The target is an archaeal OB domain-containing protein.

Target sequence: MKAKDLRAESKVDSIELTVTSKGEVREFSSRSGAVGKVCDCKVKDADGDELQVTLWNEEIERVQANDRIRISNGWVREWRGNLQVSAGRYGRLEVLK

Starting nanobody, numbered sequentially along the chain: QVQLQESGGGLVQAGGSLRLSCKASGIDFEVSEVTWYRQAPGKERELVALINVFGDTYTVDSVKGRFTISRDNVQNTVYLEMNNLKPEDTAVYYCNAFDSLEAVAYWGQGTQVTVSS

Modelled complex:
Amino acid sequence: MKAKDLRAESKVDSIELTVTSKGEVREFSSRSGAVGKVCDCKVKDADGDELQVTLWNEEIERVQANDRIRISNGWVREWRGNLQVSAGRYGRLEVLK
Amino acid sequence: QVQLQESGGGLVQAGGSLRLSCKASGIDFEVSEVTWYRQAPGKERELVALINVFGDTYTVDSVKGRFTISRDNVQNTVYLEMNNLKPEDTAVYYCNAFDSLEAVAYWGQGTQVTVSS
Repeated sequence: MKAKDLRAESKVDSIELTVTSKGEVREFSSRSGAVGKVCDCKVKDADGDELQVTLWNEEIERVQANDRIRISNGWVREWRGNLQVSAGRYGRLEVLK
Repeated sequence: QVQLQESGGGLVQAGGSLRLSCKASGIDFEVSEVTWYRQAPGKERELVALINVFGDTYTVDSVKGRFTISRDNVQNTVYLEMNNLKPEDTAVYYCNAFDSLEAVAYWGQGTQVTVSS
């Protein structure tokens, strides 16, 4: 799939992306003591179309700027007019060599 | 078991106001991204407003200045305050919660909002 095929609030079977930059890592917590981390990355597909990938928790350390990644069984979300893709619990984020 | 229950919909005259609520069980809204969507008959579902895990909010241009999303972490509830309602706001409004820890999205059943002219 390519960026132009994506729809907000829908699944992504498979998409390959190049990370152009990593954003700031931000932490969040609940009163029950759960802690998580999030990092938004700018990415491009093979056609040069820009979008964002959201990295959650341990994914953040696995991905660096200029990496090629594949997201399988991902989820698409809209934020401020931009599409964001994340792998989620049932998806997979793979760093391509 | 995760459940999202929307409430607060109904029939209102143009220019009126409604407050929608989305109350959750089995999921913690404090670590969720919560989104209000709406779908009018014969149209695609569209995003209306979102609140992220940090409390930052986003609303689409068509409702900006009229709709406000907020969260009460103690009540595990997200609200959509809708003011100056117009007939084109008529739709079923849905709550969507993205659990940021499990990275799984959940949907509510929807609540009907009808704005008469």

All structures and changes in binding described here are computed, not measured in the lab.

Round 1 makes the edit A103L in CDR3, and the variant outperforms the starting design in silico by a wide margin. With alanine, the nanobody cannot be placed on the target reliably. With leucine, the side chain rests against the target's W56, G88 and R89, and the backbone forms a hydrogen bond with that of R89. The larger hydrophobic group probably anchors the loop by covering surface that a methyl cannot reach. This variant becomes the parent sequence, the best design so far and the basis for further edits.

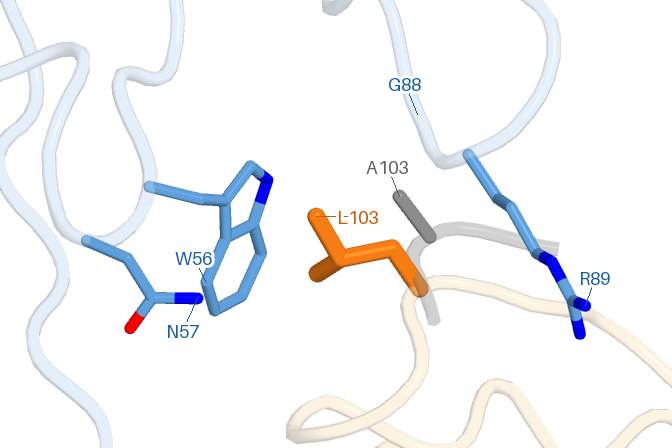
A103L beside target W56, N57, G88 and R89, with the old side chain gray, the new one orange and the target's residues blue. Dashes in these pictures mark polar contacts in a single prediction; the text counts only contacts that most of the models share.

Round 2 combines V31P in CDR1 with L101G in CDR3, giving a much poorer predicted binder. In the parent, V31 lies along target F28, S29 and S30, and L101 also meets F28. The variant has no dependable placement. Proline constrains the backbone and glycine removes a side chain altogether, so either could disrupt the packing around that aromatic ring. The parent is retained.

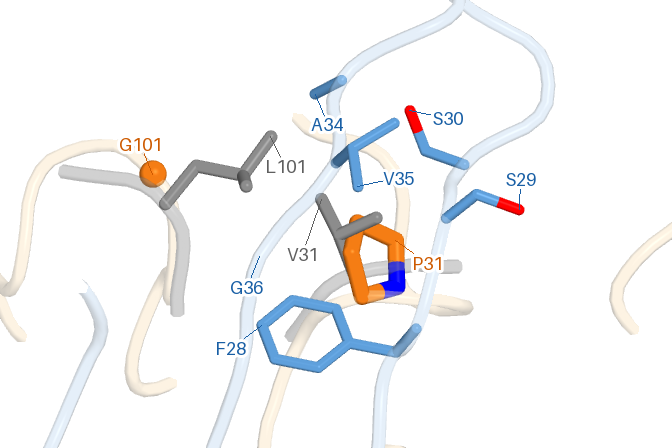
V31P and L101G with target F28 to S30 and A34 to G36.

In round 3, V31F and L101I together underperform in silico and are discarded. F31 reaches the same target residues as valine, and I101 keeps target F28 while adding A34. Elsewhere, binder T35 gains a hydrogen bond to target R77, but binder Y58 loses one to target E78. The local contacts do not explain the decline, although the exchange of bonds suggests a small shift in the fit.

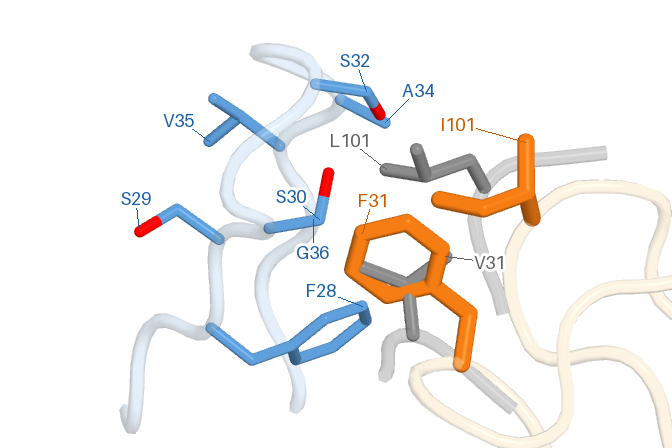
V31F and L101I with target F28 to S30, S32 and A34 to G36.

Round 4 introduces E30D in CDR1 and S100A in CDR3, and the result is a better predicted binder. D30 preserves the salt bridge to target R31, adds a hydrogen bond to its backbone and touches target S30. A100 stays against target F28 and W56, while its backbone gains a hydrogen bond to target N57. A shorter acid may sit closer to the target's main chain, and a methyl plausibly suits aromatic neighbours better than a hydroxyl does. Both edits enter the parent sequence, with their separate contributions unknown.

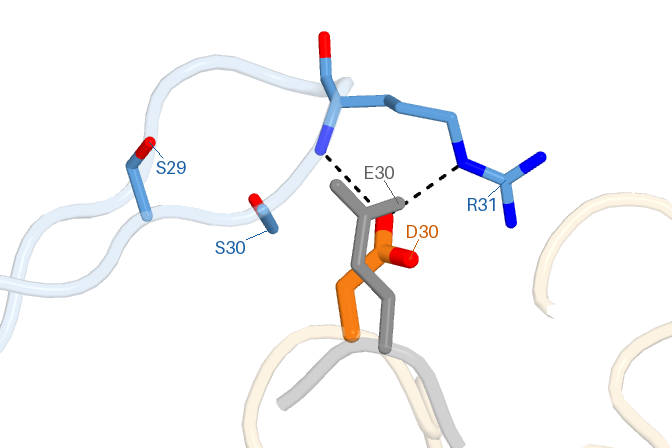
E30D beside target S29, S30 and R31.

Round 5 pairs D28M in CDR1 with V53N in CDR2, and this variant underperforms the parent in silico. M28 leans on target R31, which aspartate only grazed, but polar N53 largely gives up valine's contact with target F28. The backbone hydrogen bonds from binder T57 to target R80 and from binder A100 to target N57 also disappear. These losses apparently outweigh the new contacts, which include a bond from binder Y58 to the backbone of target G81. Neither edit is kept.

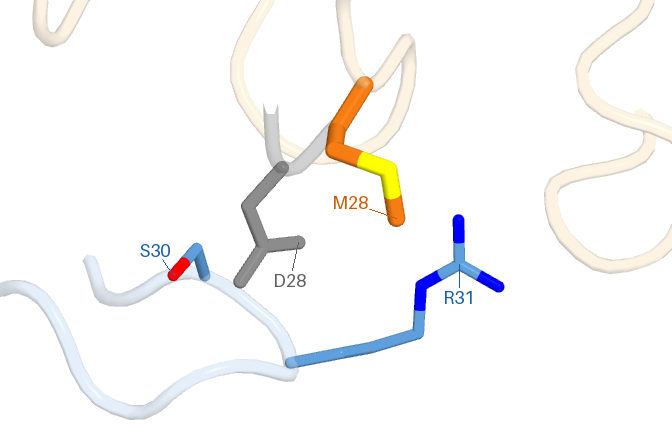
D28M beside target S30 and R31.

With D56E in CDR2 and V104R in CDR3, round 6 outperforms the parent in silico. E56, like aspartate, forms a salt bridge with target R26 and lies against target W79. R104 retains valine's contact with target R89 and adds a hydrogen bond to target Y90, despite bringing two positive charges together. Farther away, binder D28 and N76 gain hydrogen bonds to target S30 and R31, respectively. The added bonds may more than offset the repulsion, and both edits are carried forward.

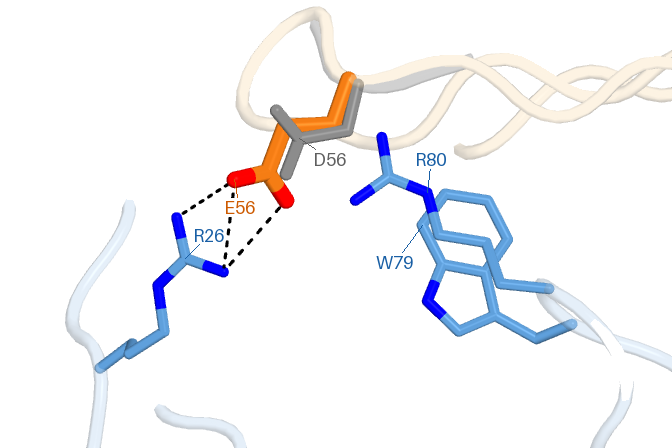
D56E beside target R26, W79 and R80.

Round 7 tests Y58W in CDR2 with R104N, which yields a poorer predicted binder. W58 still covers target E78, W79 and R80, but loses the hydrogen bond that the tyrosine made to E78. N104 keeps the contacts with target R89 and Y90 while removing the like charge. That relief is not enough to improve the pair, and the missing bond to E78 is a plausible cost. The parent stands.

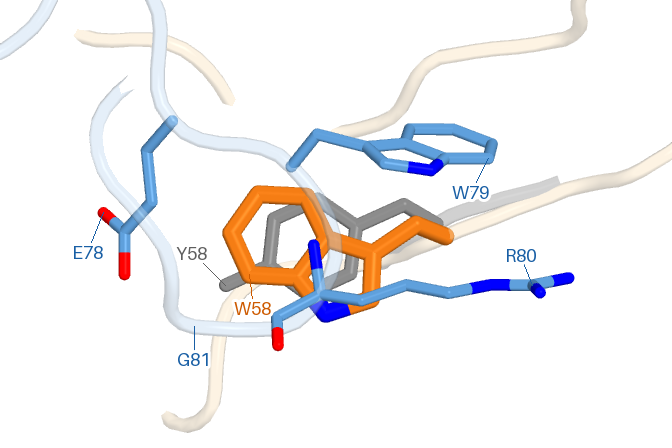
Y58W beside target E78, W79, R80 and G81.

The edits of round 8, N52W in CDR2 and L103Y, underperform severely in silico and are dropped. In the parent, N52 only brushes target W79, whereas L103 is seated against target W56, G88 and R89. With large aromatic rings at both positions, no reliable complex emerges. Crowding is a reasonable explanation, though it cannot be assigned to one site.

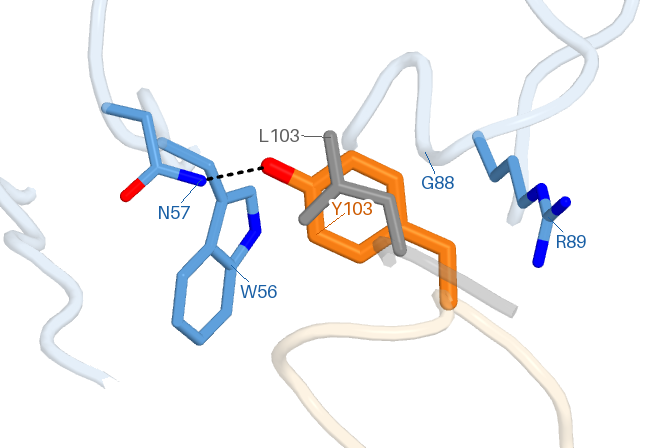
L103Y with target W56, N57, G88 and R89.

Round 9 combines Y58W with L101Q and produces a far poorer predicted binder. W58 now loses both the hydrogen bond and the packing with target E78. L101 lightly contacts target F28, A34 to G36 and N57, while glutamine reaches only A34 and V35. The backbone bonds made by binder T57 and A100 are lost too. Leucine may help position CDR3 more than its light contacts imply, but the tryptophan could share the blame. The parent is unchanged.

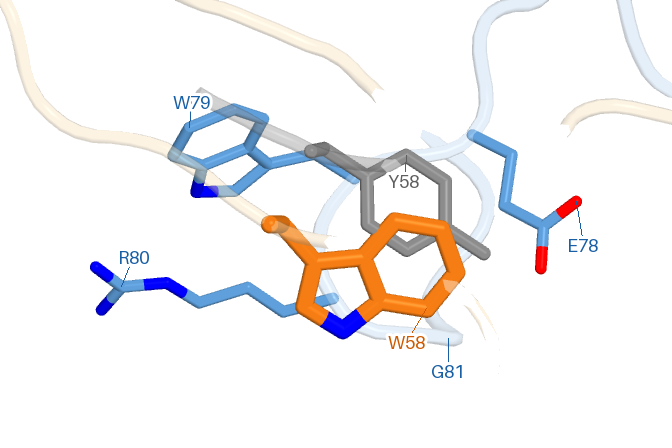
Y58W with target E78 to G81.

In round 10, the CDR3 edits F98A and L101Y leave the variant far behind the parent in silico. F98 lies against target W56, whereas alanine merely skims target R77. Y101 now meets W56 and forms a hydrogen bond to the backbone of target V35. However, binder T57, A100 and L103 all lose their backbone bonds to the target. Moving the aromatic bulk along the loop seems to disturb the wider fit, and the pair is rejected.

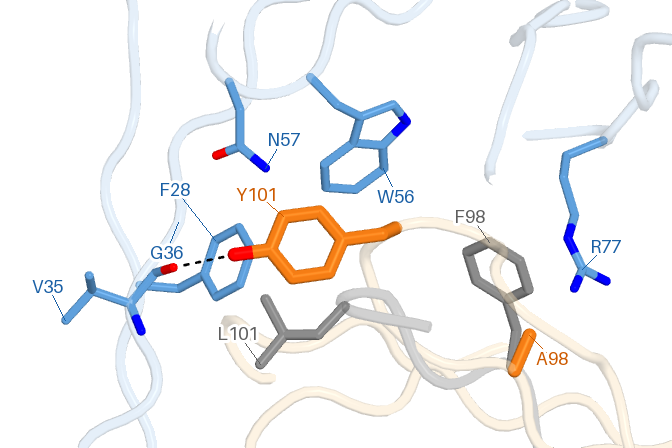
L101Y and F98A with target F28, V35, G36, W56, N57 and R77, the old binder laid onto the new pose.

Round 11 brings D28K together with F54Y in CDR2, and the variant is a much poorer predicted binder. Y54 preserves phenylalanine's contacts with target R26, E27, F28 and V38, and adds hydrogen bonds to the backbone of R26 and E27. K28, however, loses the bond to target S30 and finds no lasting partner. Target R31 also loses its packing with binder D30 and its bond to binder N76. Repulsion between the lysine and R31 could account for this, although the tyrosine is not tested alone. Both edits are set aside.

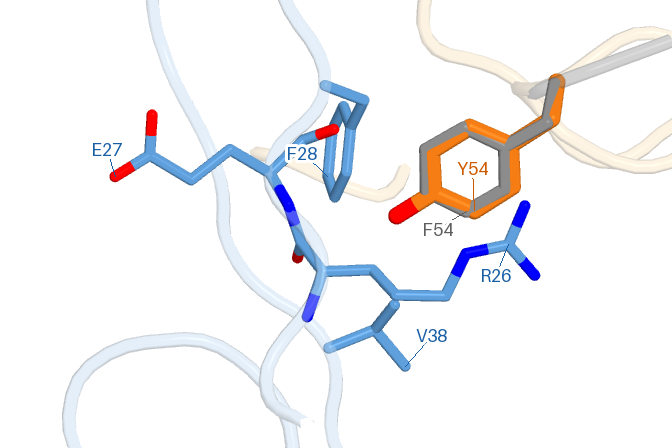
F54Y beside target R26, E27, F28 and V38.

Round 12, with V31S and F54L, underperforms heavily in silico, so the parent remains. S31 keeps target F28 but loses S29 and S30. L54 holds only target R26, giving up E27, F28 and V38. Both replacements cover less of the same target strand, which suggests that leucine's hydrophobicity cannot stand in for a broad, flat ring here.

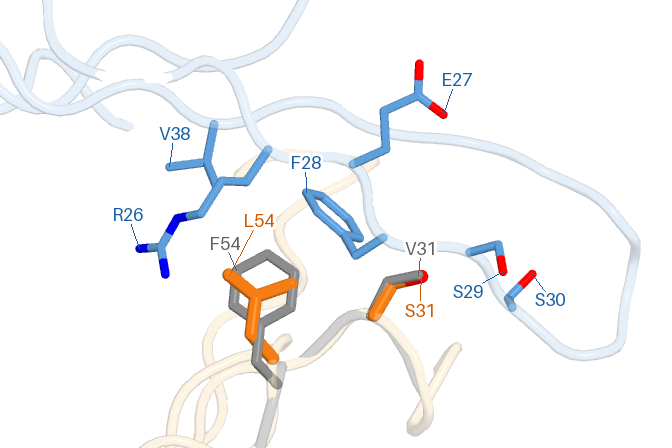
F54L and V31S with target R26 to S30 and V38.

L101G and L103P, the edits of round 13, make a far poorer predicted binder. G101 has no persistent contact, and P103 retains only target G88. Proline has no amide hydrogen to donate, and the backbone bond to target R89 is gone. Binder F98 and A105 now meet target W75, while binder L47, F54 and Y58 lose contacts with target E9, E27 and E78, respectively. The nanobody appears to slip into a different orientation, and the edits are not retained.

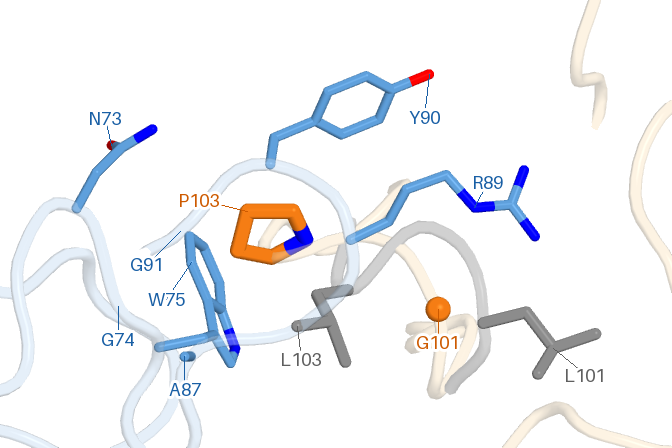
L103P and L101G with target N73 to W75, A87 and R89 to G91, the old binder laid onto the new pose.

Round 14 makes D30Y and E33W in CDR1, and the variant outperforms the parent in silico. Both edits give up salt bridges, D30 with target R31 and E33 with target R77. Y30 still lies against target S30 and R31, and binder D28 trades its bond to S30 for one to the backbone of R31, nestling against both. W33 extends glutamate's contact with target W56 to include F28 and V38. Covering this hydrophobic patch may be worth more than the lost charge pairs, especially with D28 available to engage R31. The two edits join the parent sequence.

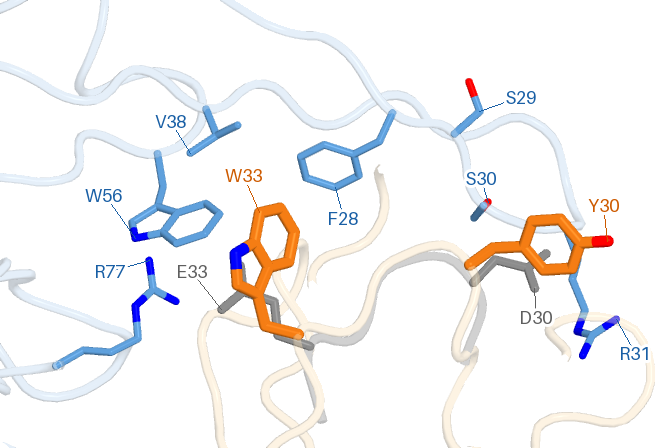
D30Y and E33W with target F28 to R31, V38, W56 and R77.

In round 15, N52L and F54S give a much poorer predicted binder, and the parent is kept. N52 has only glancing contacts with target R26 and W79, but F54 spans target R26 to F28 and V38. The variant cannot be positioned with any certainty. Removal of the ring is the likelier cause, consistent with round 12, though a structural role for N52 remains possible.

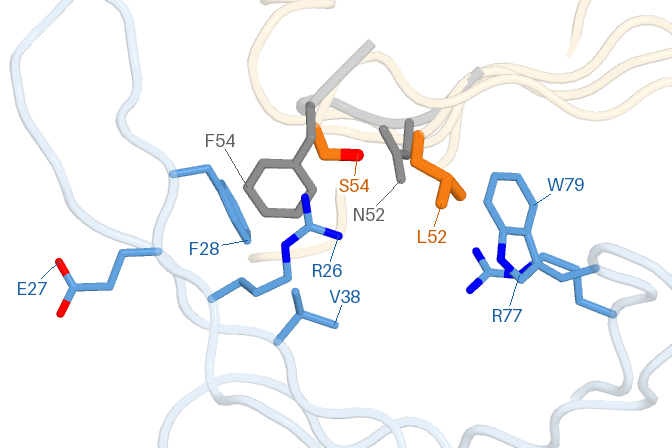
F54S and N52L with target R26 to F28, V38, R77 and W79, the variant laid onto the earlier design's pose.

Round 16 makes the single edit V31M, which underperforms sharply in silico and is discarded. Methionine keeps valine's contacts with target F28 and S30 and adds S29. Yet target R31 loses its packing with binder D28 and its hydrogen bond to binder N76. The longer side chain may displace the neighbouring loops. Taken with the proline, phenylalanine and serine variants, this suggests that the site suits valine's compact, branched shape.

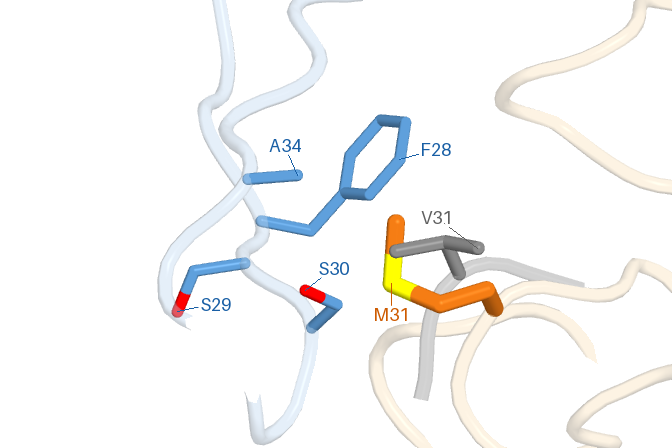
V31M beside target F28, S29, S30 and A34.

Round 17 couples Y58N with E102H in CDR3, and the outcome is a poorer predicted binder. N58 forms a hydrogen bond to the backbone of target E78, but of the tyrosine's packing partners, E78 to R80, it keeps only W79. H102, like glutamate, makes just a faint contact with target R89, while neighbouring binder L103 loses its backbone bond to that residue. Either the smaller surface at 58 or the disturbance in CDR3 could be responsible. The parent carries on.

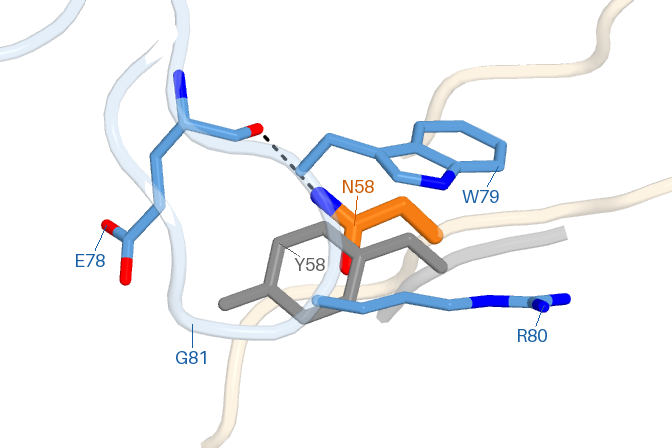
Y58N beside target E78, W79, R80 and G81.

With L101W and L103V, round 18 underperforms greatly in silico. W101 presses more firmly than leucine against target F28 and A34 to G36. V103 keeps target W56 and G88 but loses R89, including the backbone bond. Binder W33 also loses target F28 and V38. The added bulk at 101 may compete with W33 for that surface, while valine may be too short to hold CDR3 in place. Neither edit is adopted.

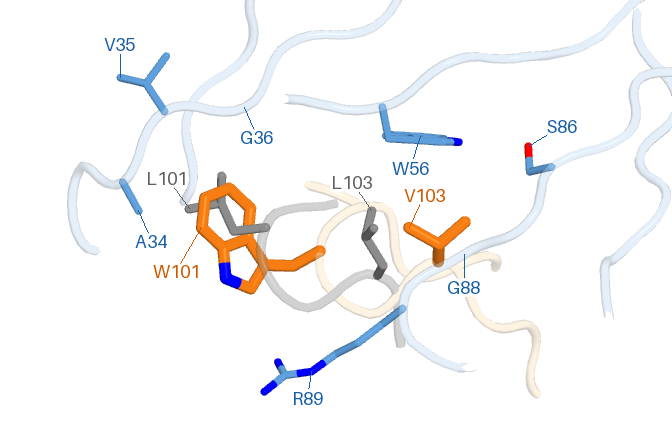
L101W and L103V with target A34 to G36, W56, S86, G88 and R89.

Round 19 joins T57I in CDR2 to L103F, producing a far poorer predicted binder. I57 preserves the backbone bond to target R80. F103 touches the same target residues as leucine, W56, G88 and R89, but lacks the backbone bond to R89. Binder A100 loses its bond to target N57, and binder L47 and L50 part from target E9 and R77, respectively. The ring probably holds the loop in a less suitable position, although an indirect effect of T57I cannot be excluded. The parent is retained.

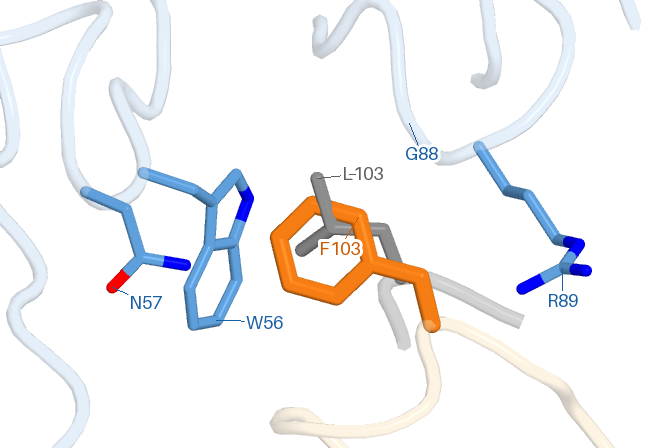
L103F beside target W56, N57, G88 and R89.

The best design overall is the parent sequence established in round 14. It carries E30Y, E33W, D56E, S100A, A103L and V104R, has a confidently modelled interface and is a far better predicted binder than the starting nanobody.

Final sequence: QVQLQESGGGLVQAGGSLRLSCKASGIDFYVSWVTWYRQAPGKERELVALINVFGETYTVDSVKGRFTISRDNVQNTVYLEMNNLKPEDTAVYYCNAFDALELRAYWGQGTQVTVSS

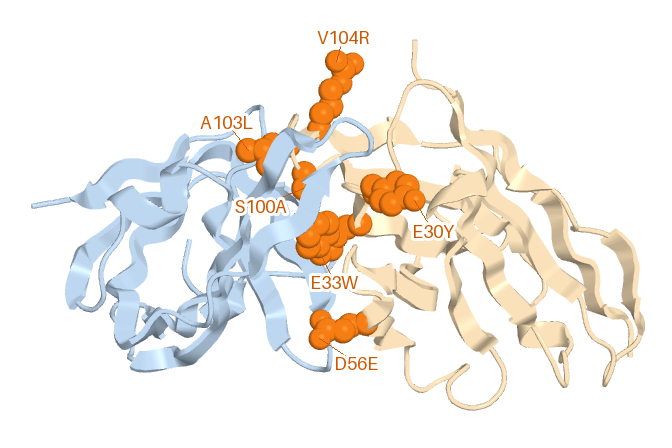
The whole final complex, with the target pale blue, the binder pale orange and the side chains that differ from the start as orange spheres.

Against this target, the predictions favor closely fitted hydrophobic side chains over its F28, V38 and W56. On the binder, these are tryptophan at 33, phenylalanine at 54 and 98, valine at 31 and 53, and alanine at 100. Leucine at 103 has the clearest support, since it improves the design on its own and is the only residue tried there that shows the backbone bond to target R89. Leucine also appears to suit 101, despite its light contacts.

Around this core, the predictions favor polar partners for the target's charged residues. An acid at binder 56 pairs with target R26, and binder Y58 both bonds to target E78 and covers W79 and R80. Binder D28 forms a salt bridge with target R31, supported by Y30 and N76. In the binder's framework, Y37 and E44 engage target E9 and R7. Backbone bonds from binder 57 and 100 to target R80 and N57 complete the fit.

The changes to avoid, on these predictions, are replacing the binder's V31, L101 or L103, shrinking its rings at 54, 58 or 98, exchanging Y58 for tryptophan, and placing a positive charge at 28. Most of these were tested in pairs, so the individual lessons are tentative. Across the rounds, an added contact tends to help only when the backbone bonds and packing around it survive.